# Reshaping a minibinder against an archaeal amidotransferase domain

The target is an Asn/Gln amidotransferase domain-containing protein, or possibly one domain of it, from unclassified Candidatus Nanohaloarchaea.

Target sequence: MDDSQIAEIAIQNQSDLSSEELAVRQANQVEGLQVNDEGEVESFNGDKKEILSQLVEKYEEMMGNVATNLIAEEMKNRDVEASELPEKLSEKI

Starting binder, 86 residues: SAAELLETVSLNLVEKIGKMPDKDVRKRLSKDLAGLLKRFAKETGDKRRVRRLFRQLRRKARKIENPEARREVLAALDRAEAEINQ

Modelled complex:
Amino acid sequence: MDDSQIAEIAIQNQSDLSSEELAVRQANQVEGLQVNDEGEVESFNGDKKEILSQLVEKYEEMMGNVATNLIAEEMKNRDVEASELPEKLSEKI
Amino acid sequence: SAAELLETVSLNLVEKIGKMPDKDVRKRLSKDLAGLLKRFAKETGDKRRVRRLFRQLRRKARKIENPEARREVLAALDRAEAEINQ
Repeated sequence: MDDSQIAEIAIQNQSDLSSEELAVRQANQVEGLQVNDEGEVESFNGDKKEILSQLVEKYEEMMGNVATNLIAEEMKNRDVEASELPEKLSEKI
Repeated sequence: SAAELLETVSLNLVEKIGKMPDKDVRKRLSKDLAGLLKRFAKETGDKRRVRRLFRQLRRKARKIENPEARREVLAALDRAEAEINQ
């Protein structure tokens, strides 16, 4: 699964929990990540794990550990390998 | 507002927990739900609003199709409300 698809899983999970507009707005604050209004990644420029870690941190700042726990469970359900994930997510799989 | 976000997330989380087949995952997320509800109670400072949210959460929890998950979520809501009111 490529980097953009992994980021899109996290964004969609957050969209379902809070709102698409808020999830996308927070994702666009991550350096190296650009996301359209539909939650699709338009650009992913930088270290994979660093960008994904910053994305999860934005959501965790917003609503706490539940964001991280739900994202990790969705990654597990999608068979994303722990080795493709930042430590914040991989430790929960 | 912070209170509105916590309210929305709590309601959506009840639905998500009800669909989780893994009991250990449901237990972890139910603990997260209790934490969100404690934050909501602190943020709002309004006992009537807290009582209304718990009523809404229970209504949503009673619609959970999996009876084990339904019992677990309803029990978690009872415990969370008791902690908030003590």

The site is mostly helical, comprising target Asp16, Leu17, Ser18, Leu22 and much of the stretch from Glu61 to Glu73. All structures and binding outcomes here are computed, not measured.

Every replacement is in the binder. Each trial modifies the baseline, meaning the best design so far.

## Trial 1: R28Q/L29F/D32L

Problem: In binder helix 2, Arg28 touches target Asn69, Leu29 touches Leu70, and Asp32 meets Val66 and hydrogen-bonds to Asn69. Does R28Q/L29F/D32L improve affinity over the baseline?

Solution: No, predicted affinity is far poorer, and no reliable binding arrangement emerges. Leucine cannot supply Asp32's hydrogen bond, though any of these replacements could contribute.

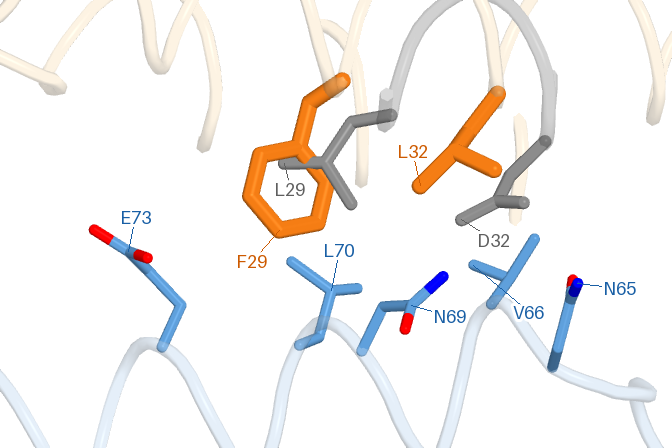
L29F and D32L near target Val66, Asn69 and Leu70, with old side chains gray, new ones orange and target residues blue. The close-ups each come from a single predicted structure, whose polar contacts are dashed; the discussion ignores those that don't recur across predictions.

## Trial 2: L29V/L36I

Problem: Binder Leu29 and Leu36, in helix 2, rest against target Leu70 and Val66 respectively. Is binding preserved with L29V/L36I?

Solution: No, predicted binding is greatly reduced. Both contacts persist and binder Arg39 gains a hydrogen bond to target Met63's backbone, but binder Arg28 leaves Asn69. Beta-branched side chains may suit this helix poorly.

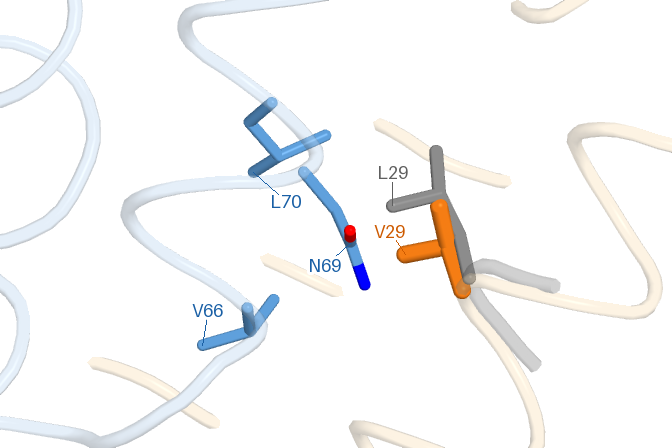
L29V near target Val66, Asn69 and Leu70.

## Trial 3: D22E/L29V

Problem: Binder loop residue Asp22 has no lasting target contact, while Leu29 touches target Leu70. Claim: D22E/L29V binds better than the baseline. Agree or disagree?

Solution: Disagree; it is predicted to bind far worse. Val29 still reaches Leu70, but Glu22 brings negative charge near target Glu73, and binder Arg28 again leaves Asn69. Valine, shared with the previous trial, is a suspect alongside repulsion.

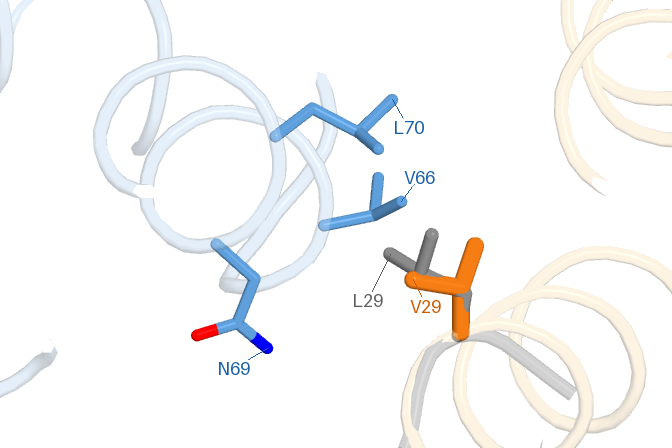
L29V with target Val66, Asn69 and Leu70.

## Trial 4: R28M/R48G

Problem: Binder Arg28 lies against target Asn69; Arg48, in helix 3, makes no regular contact. Does R28M/R48G raise affinity?

Solution: Yes, predicted affinity is better, and this becomes the baseline. Met28 keeps the Asn69 contact, while Gly48 stays clear. An uncharged, flexible side chain may fit better at 28, but neither replacement is tested alone.

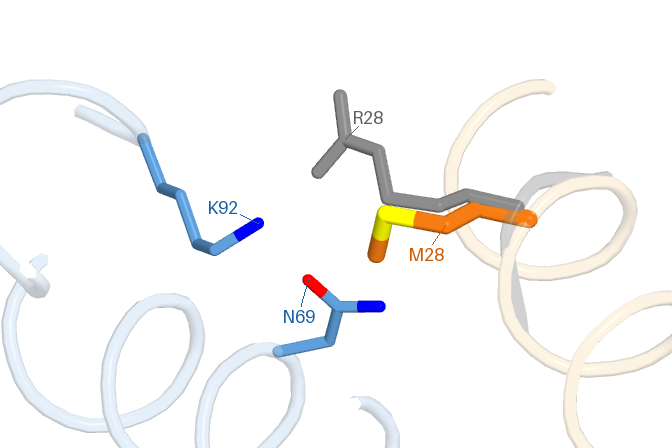
R28M near target Asn69 and Lys92.

## Trial 5: L29F/D32E/R39D

Problem: Binder Leu29 touches target Leu70, Asp32 engages Val66 and Asn69, and Arg39, further along helix 2, hydrogen-bonds to Met63's backbone. Does binding survive L29F/D32E/R39D intact?

Solution: No, modelled binding is reduced. Phe29 spreads across target Asn69, Leu70 and Glu73, and Glu32 keeps its partners, but Asp39 disengages. Binder Leu5, Leu13 and Met28 lose contacts, suggesting that the bulkier residues unsettle the fit.

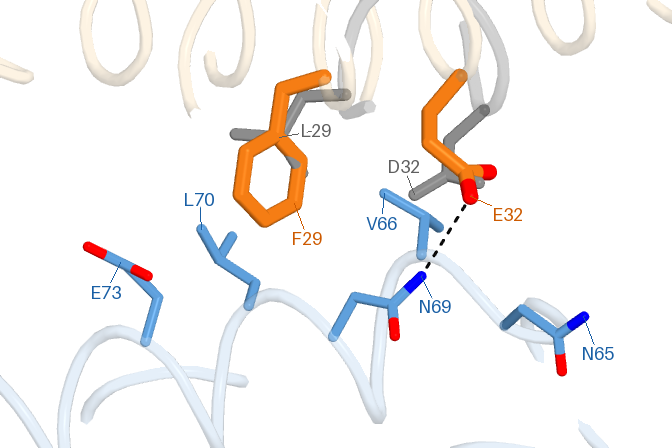
L29F and D32E near target Val66, Asn69, Leu70 and Glu73.

## Trial 6: A2M/E65K

Problem: Neither binder Ala2, in helix 1, nor Glu65, in a loop, consistently touches the target. Claim: A2M/E65K outperforms the baseline. Agree?

Solution: Disagree; predicted binding is far worse. Met2 grazes target Met62, Lys65 stays clear, and binder Asn12 loses its packing against Leu17. These small shifts hardly explain the drop.

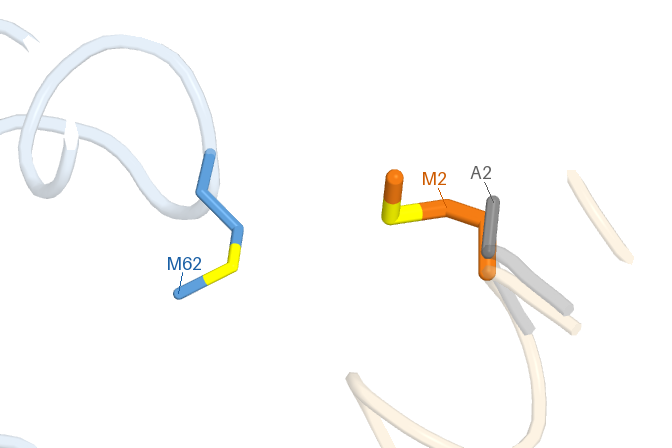
A2M beside target Met62.

## Trial 7: L13A/G35A/A80T

Problem: Binder Leu13, in helix 1, rests on target Val66; Gly35 (helix 2) and Ala80 (helix 4) lack stable contacts. Does L13A/G35A/A80T give better affinity?

Solution: Yes, computed affinity improves, making this the baseline. Ala13 only brushes target Leu17 and Val66, and Ala35 and Thr80 stay clear. Binder Leu29 gains Asn69, Asp32 gains Asn65, and Leu36 moves from Val66 to Met63. Less bulk at 13 may let helix 2 resettle, and Ala35 may stabilize it, but their effects are not separated.

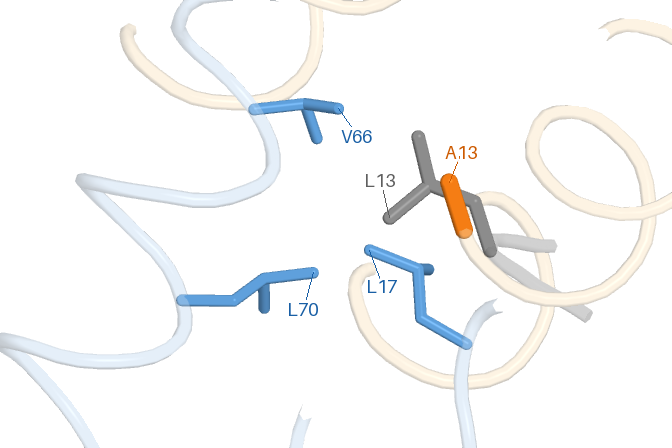
L13A near target Leu17, Val66 and Leu70.

## Trial 8: A3V/K16A

Problem: In helix 1, binder Ala3 has no regular partner, while Lys16 touches target Leu70 and forms a salt bridge with target Asp16. Is binding maintained with A3V/K16A?

Solution: No, predicted binding falls sharply. Ala16 retains only Leu70, and Val3 stays clear. Losing the charge pair is the likeliest cause.

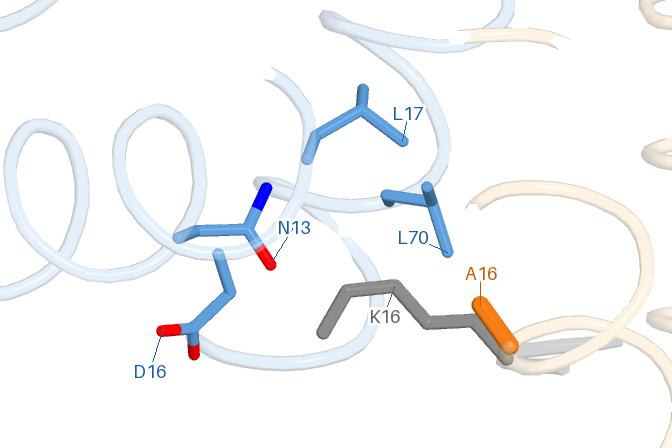
K16A near target Asp16, Leu17 and Leu70.

## Trial 9: L5I/R39N

Problem: Binder Leu5, in helix 1, nestles against target Leu22, Met62 and Met63; Arg39 now hydrogen-bonds to Met62's backbone. Claim: L5I/R39N is the better binder. Agree or disagree?

Solution: Disagree; predicted binding is about equal, so the baseline stays. Ile5 keeps Leu22 and Met62 but loses Met63, and Asn39 disengages. Arginine's hydrogen bond appears dispensable here.

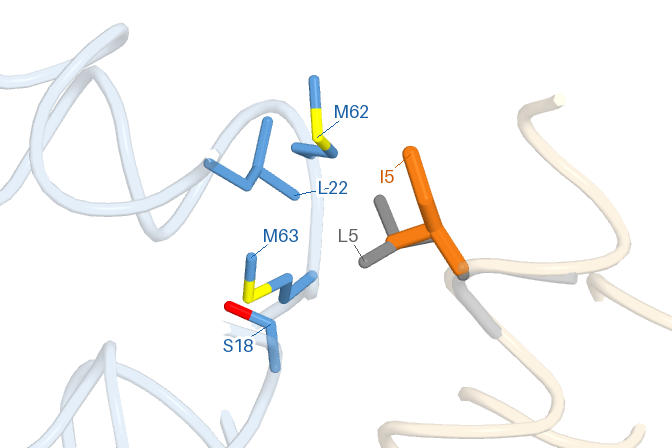
L5I near target Leu22, Met62 and Met63.

## Trial 10: K42E/G48R

Problem: Binder Lys42 (helix 2) and Gly48 (helix 3) lack persistent target contacts. Does K42E/G48R improve affinity?

Solution: No, predicted affinity is about equal, and the baseline stands. Neither new residue engages the target. Tolerating arginine's return hints that Met28 mattered more than Gly48 in trial 4.

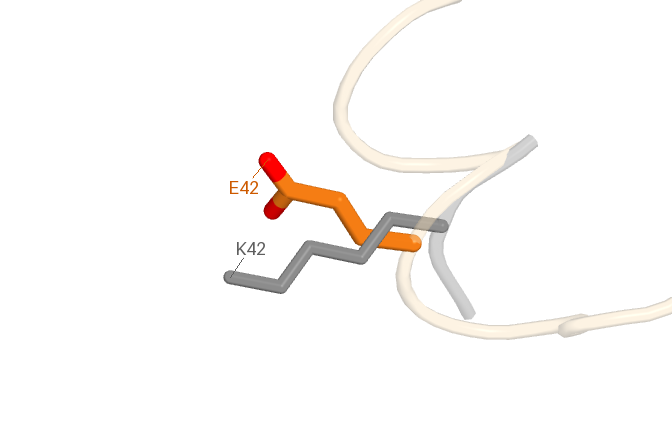
K42E, with no target residue near enough to draw.

## Trial 11: N12H/A13D/R39N

Problem: Binder Asn12, in helix 1, hydrogen-bonds to the backbone of target Asp16 and Leu17. Ala13 skims Leu17 and Val66, and Arg39 bonds to Met62. Is binding preserved with N12H/A13D/R39N?

Solution: No, predicted binding is much reduced, with no dependable placement. Asn39 was tolerated earlier, so suspicion falls on histidine disrupting the backbone bonds or aspartate facing hydrophobic residues.

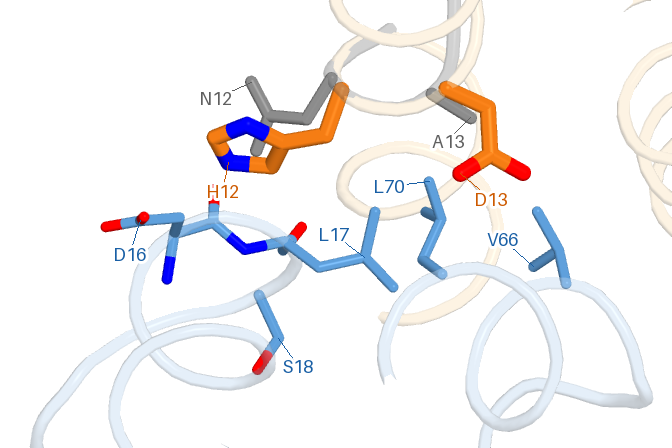
N12H and A13D, overlaid on the earlier design's pose, near target Asp16, Leu17 and Val66.

## Trial 12: T8E/R39T

Problem: Binder Thr8, in helix 1, lightly touches target Leu17 and Ser18; Arg39 bonds to Met62's backbone. Claim: T8E/R39T beats the baseline. Agree?

Solution: Disagree; modelled binding is far worse. Glu8 keeps the light contacts, and Thr39 disengages. Since trial 9 tolerated losing that bond, added negative charge near this acidic target or threonine's weak helix preference may be responsible.

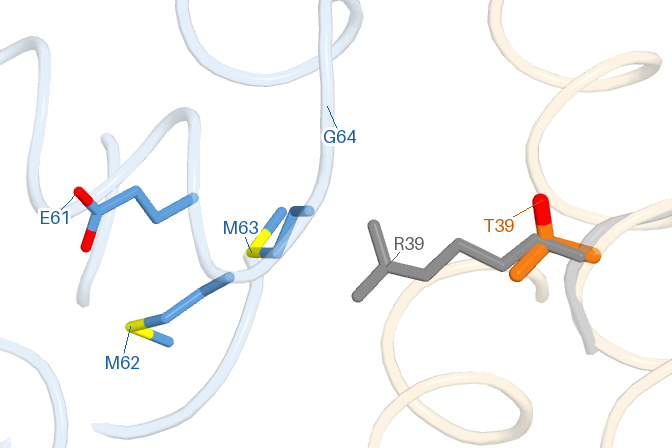
R39T near target Glu61, Met62, Met63 and Gly64.

## Trial 13: L5V/K16D

Problem: Binder Leu5 covers target Leu22, Met62 and Met63, while Lys16 pairs with target Asp16 and touches Leu70. Does L5V/K16D strengthen affinity?

Solution: No, predicted affinity is far poorer, and the binder's position is uncertain. The new aspartate probably repels target Asp16, and valine may underfill the hydrophobic patch.

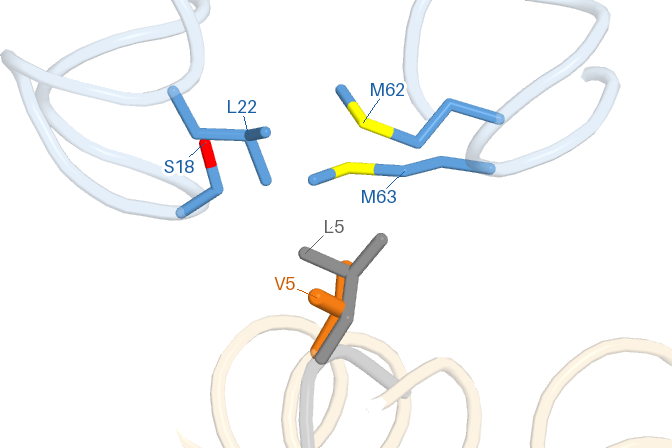
L5V near target Leu22, Met62 and Met63.

## Trial 14: V9G/D32N

Problem: Binder Val9, in helix 1, contacts target Leu17, Ser18 and Met63. Asp32 touches Asn65 and Val66 and hydrogen-bonds to Asn69. Does binding hold up with V9G/D32N?

Solution: No, computed binding drops steeply, without a convincing docked structure. Glycine removes a hydrophobic side chain and may loosen the helix; asparagine's altered charge and hydrogen bonding could also matter.

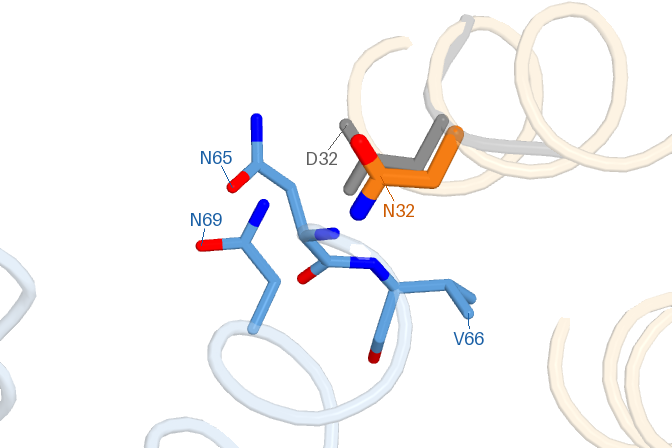
D32N, overlaid on the earlier design's pose, near target Asn65, Val66 and Asn69.

## Trial 15: A2M/K31D

Problem: Binder Ala2 and Lys31, the latter in helix 2, have no consistent target partners. Claim: A2M/K31D binds better than the baseline. Agree or disagree?

Solution: Agree, it is predicted to bind better and becomes the baseline. Met2 grazes target Met62, and Asp31 stays clear. The contacts explain little, and Met2 also appeared in trial 6's weaker variant, so it earns no individual credit.

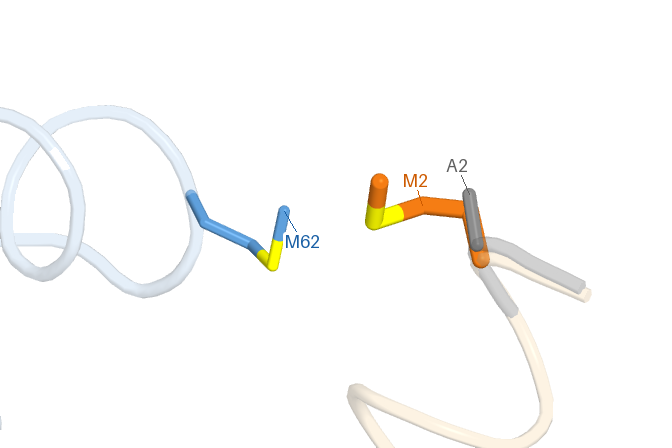
A2M next to target Met62.

## Trial 16: L29I/D32N

Problem: Binder Leu29 meets target Asn69 and Leu70; Asp32 engages Asn65, Val66 and Asn69. Does L29I/D32N give better affinity?

Solution: No, predicted affinity is far poorer, and no trustworthy arrangement emerges. Beta-branching at 29 and asparagine at 32 each accompanied earlier losses, so either may disturb the fit around Asn69.

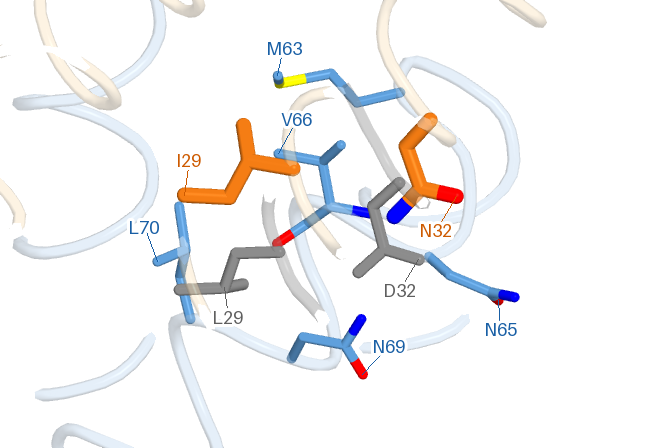
L29I and D32N near target Asn65, Val66, Asn69 and Leu70.

## Trial 17: A13V/R79K

Problem: Binder Ala13 brushes target Leu17 and Val66; Arg79, in helix 4, has no regular contact. Is binding preserved with A13V/R79K?

Solution: Yes, predicted binding is essentially preserved, and the baseline stays. Val13 rests on Val66, while Lys79 stays clear. Binder Leu5 and Leu36 gain contacts as Val9, Lys16 and Leu29 lose some, changes that may cancel.

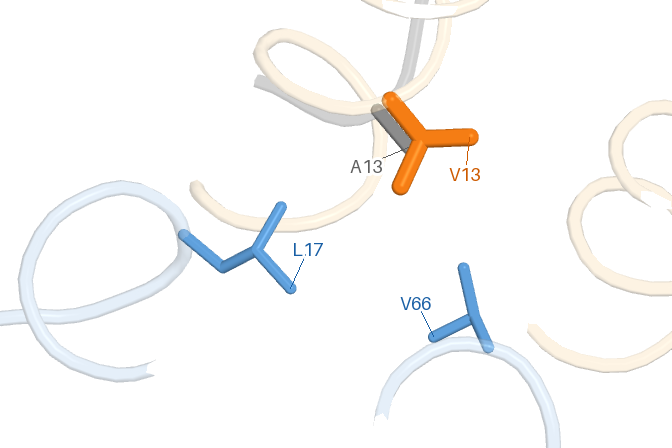
A13V near target Leu17 and Val66.

## What this target wants

The best design, from trial 15, carries A2M/L13A/R28M/K31D/G35A/R48G/A80T. It is predicted to bind far better than the start, with a confidently modelled interface.

Final binder: SMAELLETVSLNAVEKIGKMPDKDVRKMLSDDLAALLKRFAKETGDKGRVRRLFRQLRRKARKIENPEARREVLAALDRTEAEINQ

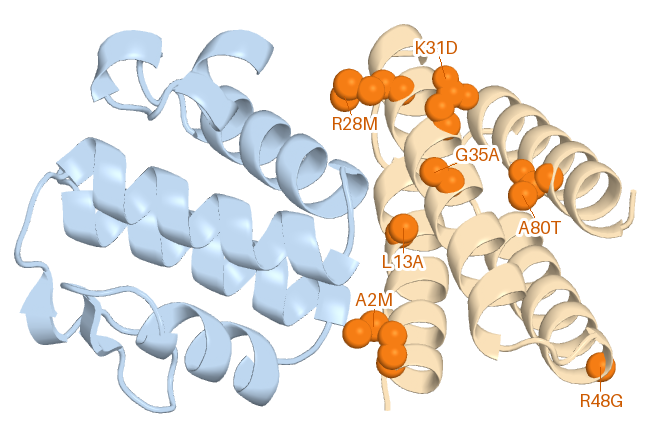
The final complex, with the target pale blue, the binder pale orange and side chains differing from the start as orange spheres.

The predictions favor hydrophobic side chains at binder positions 5, 9 and 36, covering target Leu17, Leu22 and Met63, and leucine at 29 against Leu70. Position 13 accepts alanine or valine, and methionine suits 28 beside target Asn69.

Among polar residues, they favor binder Asn12 for the backbone of target Asp16 and Leu17, Lys16 near target Asp16, and Asp32 for Asn69. Binder Arg39's backbone bond seems optional.

They disfavor acidic residues at binder positions 8, 13, 16 and 22, glycine at 9, beta-branched or aromatic residues at 29, and replacing Asn12, Lys16 or Asp32. Because every trial combines replacements, these individual preferences remain inferences.